# Swaps in a nanobody against a hydrogenase maturation protease

The target was a hydrogenase maturation protease from Acidobacteriaceae.

Target sequence: MTLARTPESSIATHCLVLACGNTLRSDDGVGPWLAAWLEAHFANRQNLRILCRQQWTPEVAEDLARSRTALFLDCSISAAPGELRLQTVEPAAGQVVPGTHHMGAAELLALSLDLYNSQPQRSLLLTIGAGSLELGEAFSPEMTTALPAAQRWLVEAVETLLK

Starting nanobody, numbered sequentially along the chain: QVQLQESGGGLVQAGGSLRLSCAASGTSSDILGDGWYRQAPGKQREWVAGINGGGSPAYADFVKGRFTISRDNAKNTVFLQMNSLKPEDTAVYYCNRDTEFTGIGEAPWGKGTQVTVSS

Folding the sequences together gives this model.
Amino acid sequence: MTLARTPESSIATHCLVLACGNTLRSDDGVGPWLAAWLEAHFANRQNLRILCRQQWTPEVAEDLARSRTALFLDCSISAAPGELRLQTVEPAAGQVVPGTHHMGAAELLALSLDLYNSQPQRSLLLTIGAGSLELGEAFSPEMTTALPAAQRWLVEAVETLLK
Amino acid sequence: QVQLQESGGGLVQAGGSLRLSCAASGTSSDILGDGWYRQAPGKQREWVAGINGGGSPAYADFVKGRFTISRDNAKNTVFLQMNSLKPEDTAVYYCNRDTEFTGIGEAPWGKGTQVTVSS
């Protein structure tokens, strides 16, 4: 067994975008919506991989461990409606409890280290504050207003990570 | 930890303008975004505007083009230009900066600057 850093040849992707959300819960669908838009926007970019899930589970920790950089994309109930935040993410302190229903970005990074002794060299989190989580597919006015800026921030973050 | 100081508030007539400043001091390894927030008495704090590390702005729906966020990187200062002020804009205004997310806690807040808009 090797304890050395994973060789460069075992990195599967340069930038991994991990989006999550439920398209049937109003603003909670923003992650999937932006992920689909981003995939079309970067259609021929070879070093970019976009994964979208209803919620993040431990399985994506392997994808993180094989990625040079990562961008997490999610809505936030703790942020104000329509609020954009772009932050660096560090692994969560302490032990990650297997089987938790929802895993956040920091917990997934900690799991990547625990299971694979590896994590991206740089990880970012882009969140958009939810204004509505009611049943339905329509975005709130606050979310709708935020989308053009969210698209710009998302593209800029991906381009930064690809360099 | 970054320390933030808001200034530029005051009393102004409806329709008037103010420019708020947020000066950052202390150490920070990666500053990826800054934001302006406000809180009126008896109300929850609400987001007003944000600006990312590349200078791209974002605004709350209620702003409707009346406010402009900007940053002077040389001075490590973020501004909020507020035009066409209304009495409902009366609040304490705060700036905030988050450079790291660990899934725990709230970003540190400054002391704020009072904006009062009279009719």

All structures and outcomes here were computed by structure prediction, and none was tested experimentally.

## Trial 1: P57→A, F101→Y and T102→Y

Placing P57→A, F101→Y and T102→Y in the parent sequence, initially the starting nanobody, shifted predicted binding very unfavorably. In CDR2, A57 kept proline's backbone hydrogen bond to target R152. In CDR3, Y101 preserved phenylalanine's packing on target Q87 and L125 and its backbone pairing with T88 and E90, and also reached V89. Y102 rested on target E90, where threonine had only grazed A92 and A106. These contacts did not explain the loss.

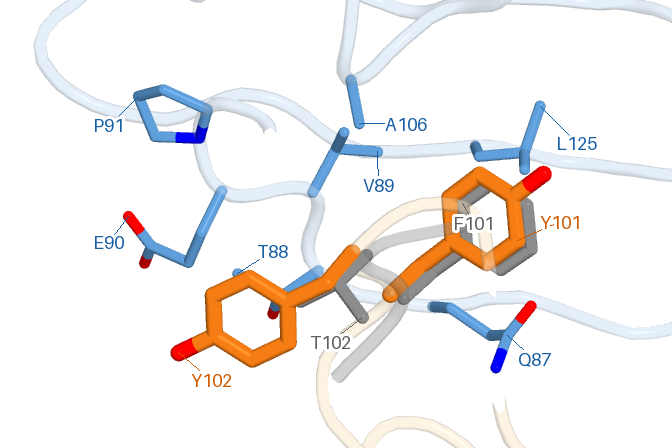
F101→Y and T102→Y near target Q87, T88, E90 and L125, with old side chains gray, new ones orange and target residues blue. Each close-up shows one of several predicted models, with close polar atoms joined by dashes; the text follows the consensus of the predictions, so the two can differ.

## Trial 2: G50→A, D98→F and A107→V

With G50→A, D98→F and A107→V, predicted binding went down sharply. CDR3's D98 had lain against target R85 and Q87, forming a salt bridge with the arginine. Phenylalanine covered both and reached L86, but could not pair with the charge. A50 in CDR2 pressed closer to target W153 than glycine had, and position 107 in CDR3 still had no steady contact. The lost bridge was a plausible cause, though not isolated.

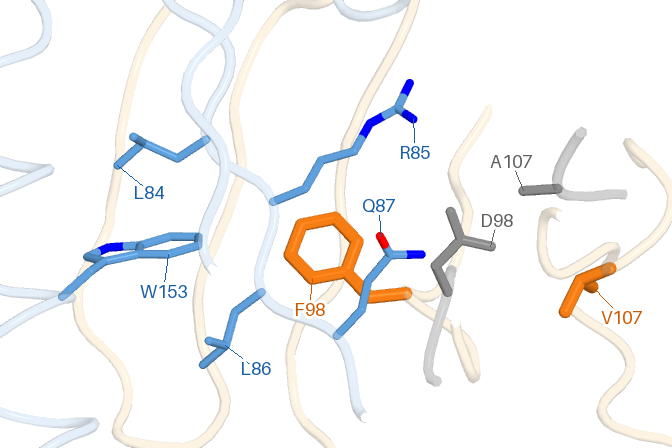
D98→F and A107→V, shown with target R85, L86, Q87 and W153.

## Trial 3: L32→I, I51→S and P57→L

With L32→I, I51→S and P57→L in place, modelled binding was far weaker than for the parent sequence. The nanobody could not be placed reliably, so there were no new contacts to read. Previously, L32 in CDR1 had sat on the target's L86–T88 strand, while in CDR2, I51 had brushed target W153 and P57 had bonded to R152 through its backbone.

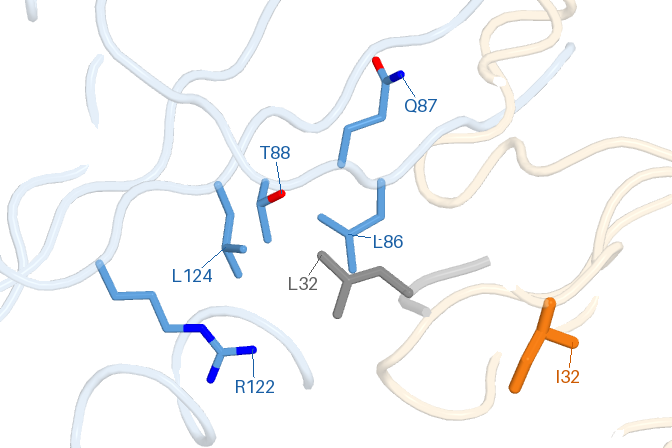
L32→I laid onto the earlier pose, beside target L86, Q87, T88 and L124.

## Trial 4: N52→G, T99→N and E100→Y

The swaps N52→G, T99→N and E100→Y moved predicted binding in an unfavorable direction. N52 in CDR2 had packed on W153 and hydrogen-bonded to E156, both on a target helix; glycine kept only a faint touch on W153. In CDR3, N99 turned a marginal contact with target T88 into a backbone bond, and Y100 leaned on target E90 as glutamate had. Binder P57 also let go of R152, and framework D61 of T145, suggesting that a looser hold on the helical side outweighed the new bond.

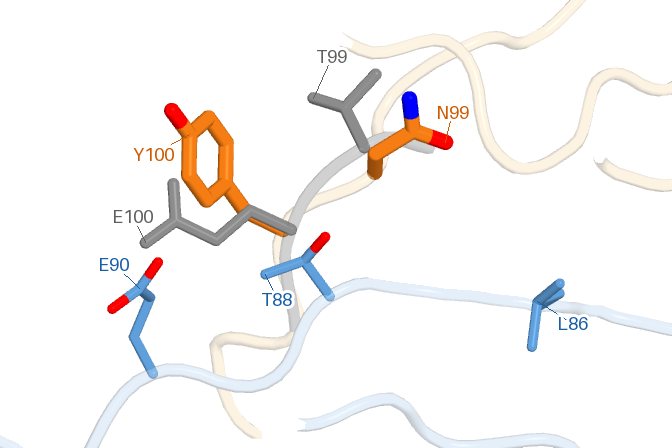
E100→Y and T99→N beside target L86, T88 and E90.

## Trial 5: N52→D

Predicted binding fell steeply with N52→D. The nanobody adopted a different pose, in which D52 formed a salt bridge with target R85 instead of meeting W153 and E156. Aspartate is about the size of asparagine but trades a hydrogen-bond donor for a negative charge, which E156 probably repelled.

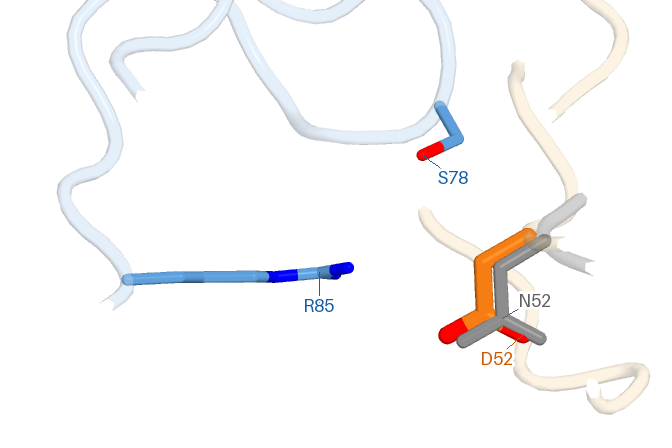
N52→D near target S78 and R85, with the old binder laid onto the new pose.

## Trial 6: L32→I

Carrying L32→I alone, the nanobody was predicted to bind more weakly than the parent sequence. Leucine had spanned target L86, Q87 and T88, whereas isoleucine scarcely reached L86. Branching nearer the backbone apparently fitted this strand less well, and a new salt bridge from binder E106 to target R85 did not compensate. The milder loss suggested that the other swaps had contributed in trial 3.

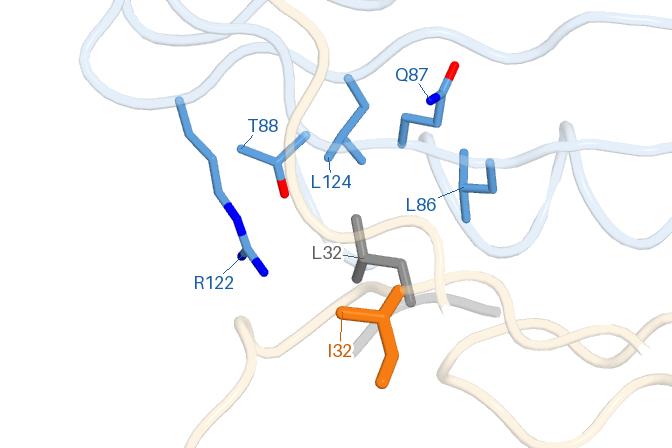
L32→I beside target L86, Q87, T88 and L124.

## Trial 7: D98→R, F101→E and G103→V

Introducing D98→R, F101→E and G103→V into CDR3 shifted predicted binding strongly for the worse. The pose changed: R98 lay against target A36 and paired with E39, far along the chain from aspartate's partner, R85. E101 held none of phenylalanine's strand contacts, and V103, like glycine, had no lasting partner. A positive charge facing R85 could have displaced the loop, as could losing the aromatic ring.

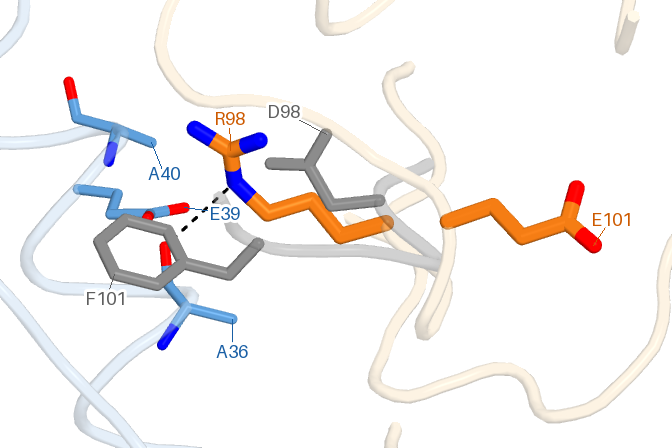
D98→R and F101→E with target A36, E39 and A40, the old binder laid onto the new pose.

## Trial 8: N52→E

With N52→E, computed binding dropped a long way. Like aspartate, glutamate abandoned target W153 and E156 for a salt bridge with R85 in a different pose, here also touching S78. Extra length did not rescue the acid, again consistent with E156 needing a donor opposite it.

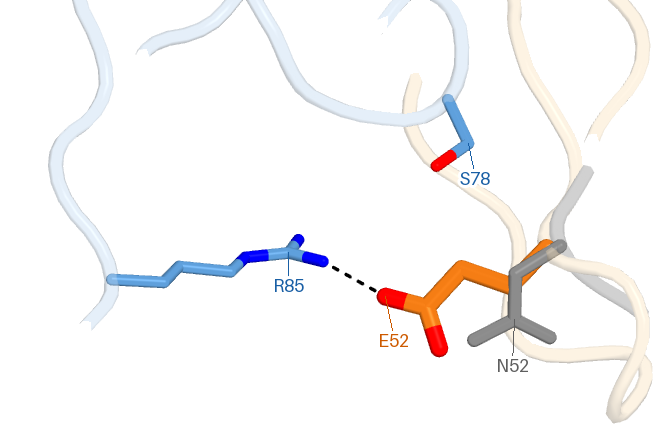
N52→E near target S78 and R85, with the old binder laid onto the new pose.

## Trial 9: L32→M, S56→N and A107→F

With L32→M, S56→N and A107→F in place, expected binding was weaker than for the parent sequence. Methionine retained only T88 from leucine's patch on the target strand. N56 in CDR2 kept serine's backbone bond to target W153 and its hydrogen bond to E156, although neighboring P57 lost its bond to R152. F107 reached target R85, which alanine had not. Thinner packing at 32 echoed trial 6, but the swaps could not be judged separately.

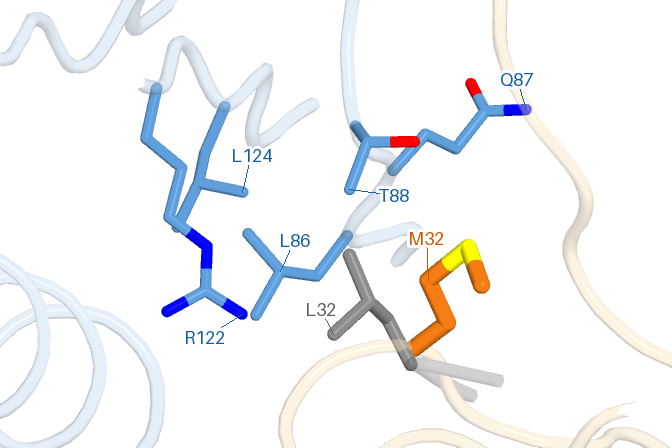
L32→M beside target L86, Q87, T88 and L124.

## Trial 10: D30→T, P57→W and F101→R

Adding D30→T, P57→W and F101→R to the parent sequence was highly unfavorable for predicted binding. No trustworthy pose emerged. D30 in CDR1 had just reached target R122, P57 had bonded to R152, and F101 had packed on Q87 and L125. Bulk at 57 or charge at 101 might have been disruptive, but neither was isolated.

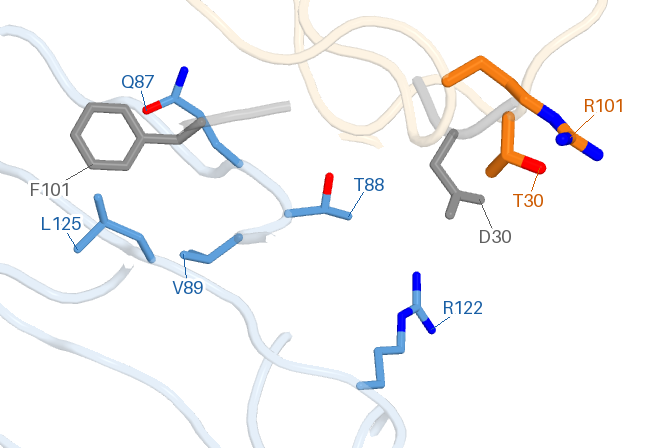
F101→R and D30→T laid onto the earlier pose, near target Q87, R122 and L125.

## Trial 11: T102→S

Predicted binding stayed about level with T102→S. Threonine had only skimmed target A92 and A106, and serine made no persistent contact, while binder L32 picked up target L124. The methyl group seemed dispensable at this edge of the interface. The parent sequence kept its threonine.

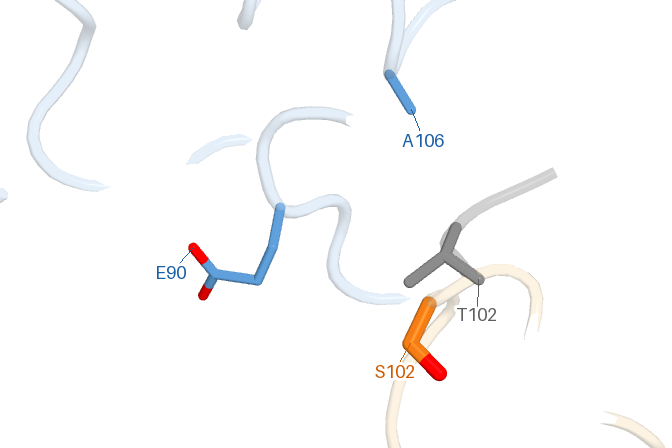
T102→S near target E90 and A106.

## Trial 12: N52→F

With N52→F, modelled binding was much weaker than for the parent sequence, and no dependable pose was found. Phenylalanine might have seemed a natural partner for target W153, but it is bulky and cannot replace asparagine's hydrogen bond to E156. Together with the acids and glycine, this pointed to a site suited to a compact, neutral donor.

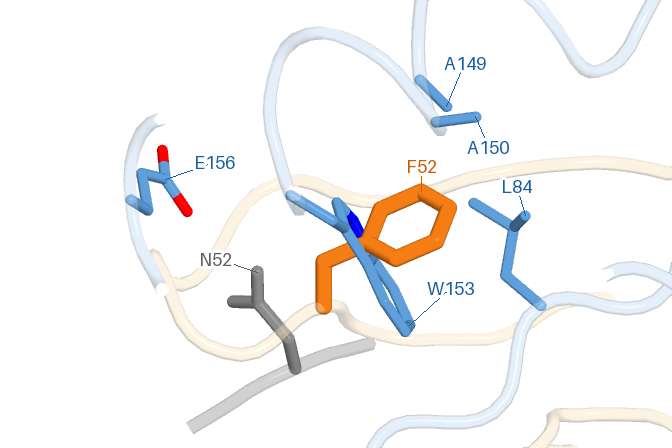
N52→F laid onto the earlier pose, near target L84, W153 and E156.

## Trial 13: D30→Y, I51→T and S56→Q

Together, D30→Y, I51→T and S56→Q shifted predicted binding heavily for the worse. The placement was too uncertain to show what became of D30's slight contact with target R122, I51's with W153, or S56's bonds to W153 and E156. Isoleucine at this position usually points into a nanobody's core, so a polar replacement may have unsettled CDR2, but that remained conjecture.

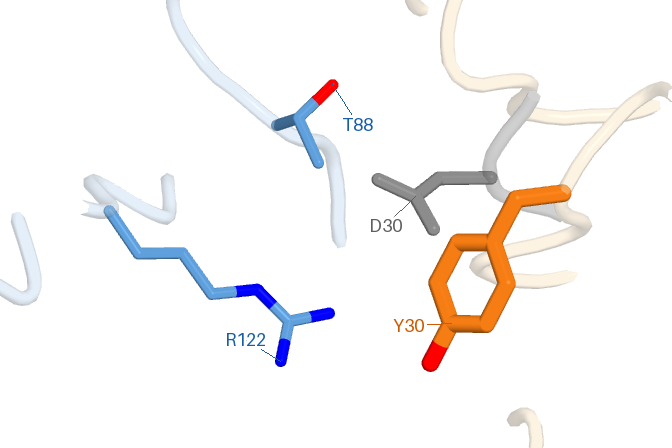
D30→Y laid onto the earlier pose, near target T88 and R122.

## Trial 14: A107→G

With A107→G, predicted binding went up. Neither residue touched the target steadily, so the effect appeared indirect. Elsewhere in CDR3, T99 gained a backbone hydrogen bond with target T88, while E100 came off target E90. Glycine's freedom may have let the loop settle differently along the strand. The swap was carried into the parent sequence.

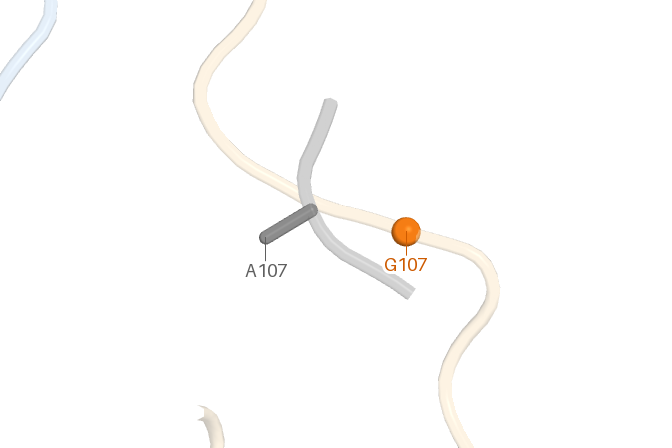
A107→G with the old binder laid onto the new pose and no target residue close enough to draw.

## Trial 15: S56→G

With S56→G in place, predicted binding was far weaker than for the new parent sequence. Glycine kept the backbone bond to target W153 but had no hydroxyl to offer E156. Binder I31 gained packing on target L86, L124 and T160, yet L32 slipped off L86 and T99 lost its bond to T88. The side-chain bond to E156 probably helped hold the whole interface in register.

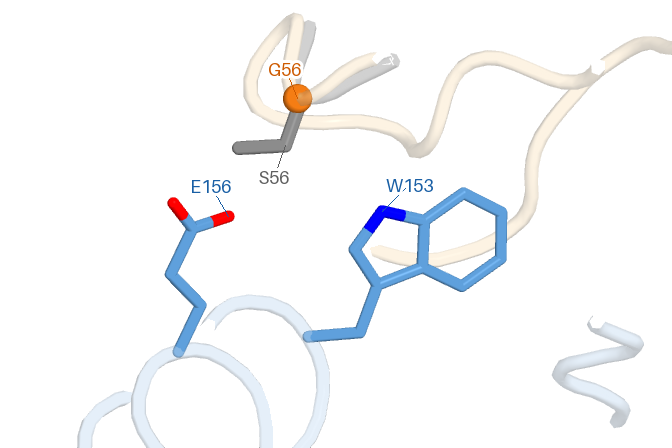
S56→G beside target W153 and E156.

## Trial 16: G33→S, D98→E and I104→G

Placed in the parent sequence, G33→S, D98→E and I104→G shifted predicted binding favorably. In CDR1, where glycine had made no steady contact, S33 hydrogen-bonded to the backbone of target L86 and packed on W153, linking strand and helix. E98 kept the salt bridge to target R85 and the contact with Q87, and now also packed along the arginine. G104 made a backbone bond to Q87 that isoleucine had not.

Binder E100 took over a salt bridge to target R122 from D30 and replaced T99 in bonding to T88, while F101 came off Q87. The added polar bonds plausibly explained the gain, though no single swap could be credited. All three were kept.

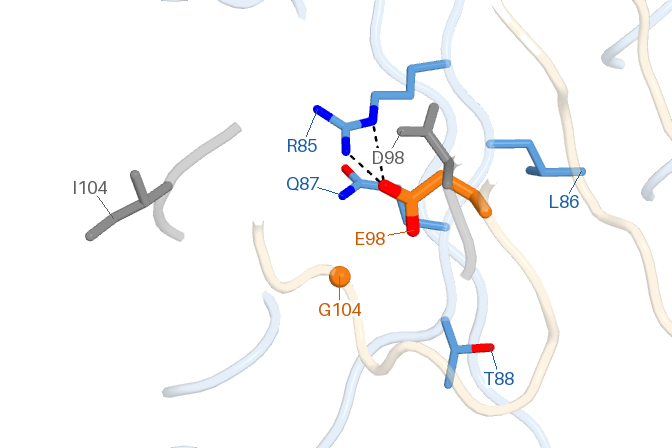
D98→E and I104→G beside target R85, L86, Q87 and T88.

## The complex and what the target wants

The best design carried G33→S, D98→E, I104→G and A107→G. It was predicted to bind far better than the starting nanobody, with a confidently modelled interface.

Final sequence: QVQLQESGGGLVQAGGSLRLSCAASGTSSDILSDGWYRQAPGKQREWVAGINGGGSPAYADFVKGRFTISRDNAKNTVFLQMNSLKPEDTAVYYCNRETEFTGGGEGPWGKGTQVTVSS

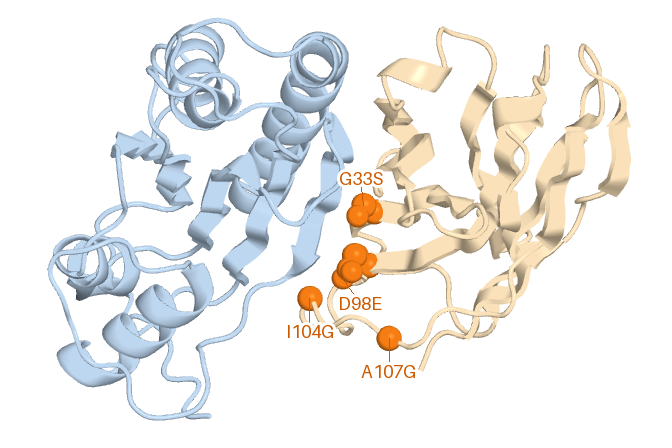
The whole final complex, target pale blue and binder pale orange, with side chains that differ from the start as orange spheres.

The predictions favored a binder that held both the target's G82–T88 strand and the helical surface around W153. On the helical side, they favored compact, neutral donors facing target E156: asparagine at binder position 52 and serine at 56. P57 and A58 supported these through contacts with target R152 and W153. Framework Y37 and W47 met target E83, and D61 bonded to T145 despite lying near the like-charged E142, though these framework residues were never varied.

Along the strand, the predictions favored leucine at binder position 32 over L86–T88, and an acid at 98 opposite R85, with E100 pairing with target R122. Glycine at 107 helped on its own, whereas serine at 33 and glycine at 104 were supported only in combination with E98.

The clearest things to avoid were an acid or phenylalanine at 52, glycine at 56 and isoleucine at 32. Every variant that replaced P57 or F101, or removed the acid at 98, also had much weaker predicted binding, although each carried other swaps.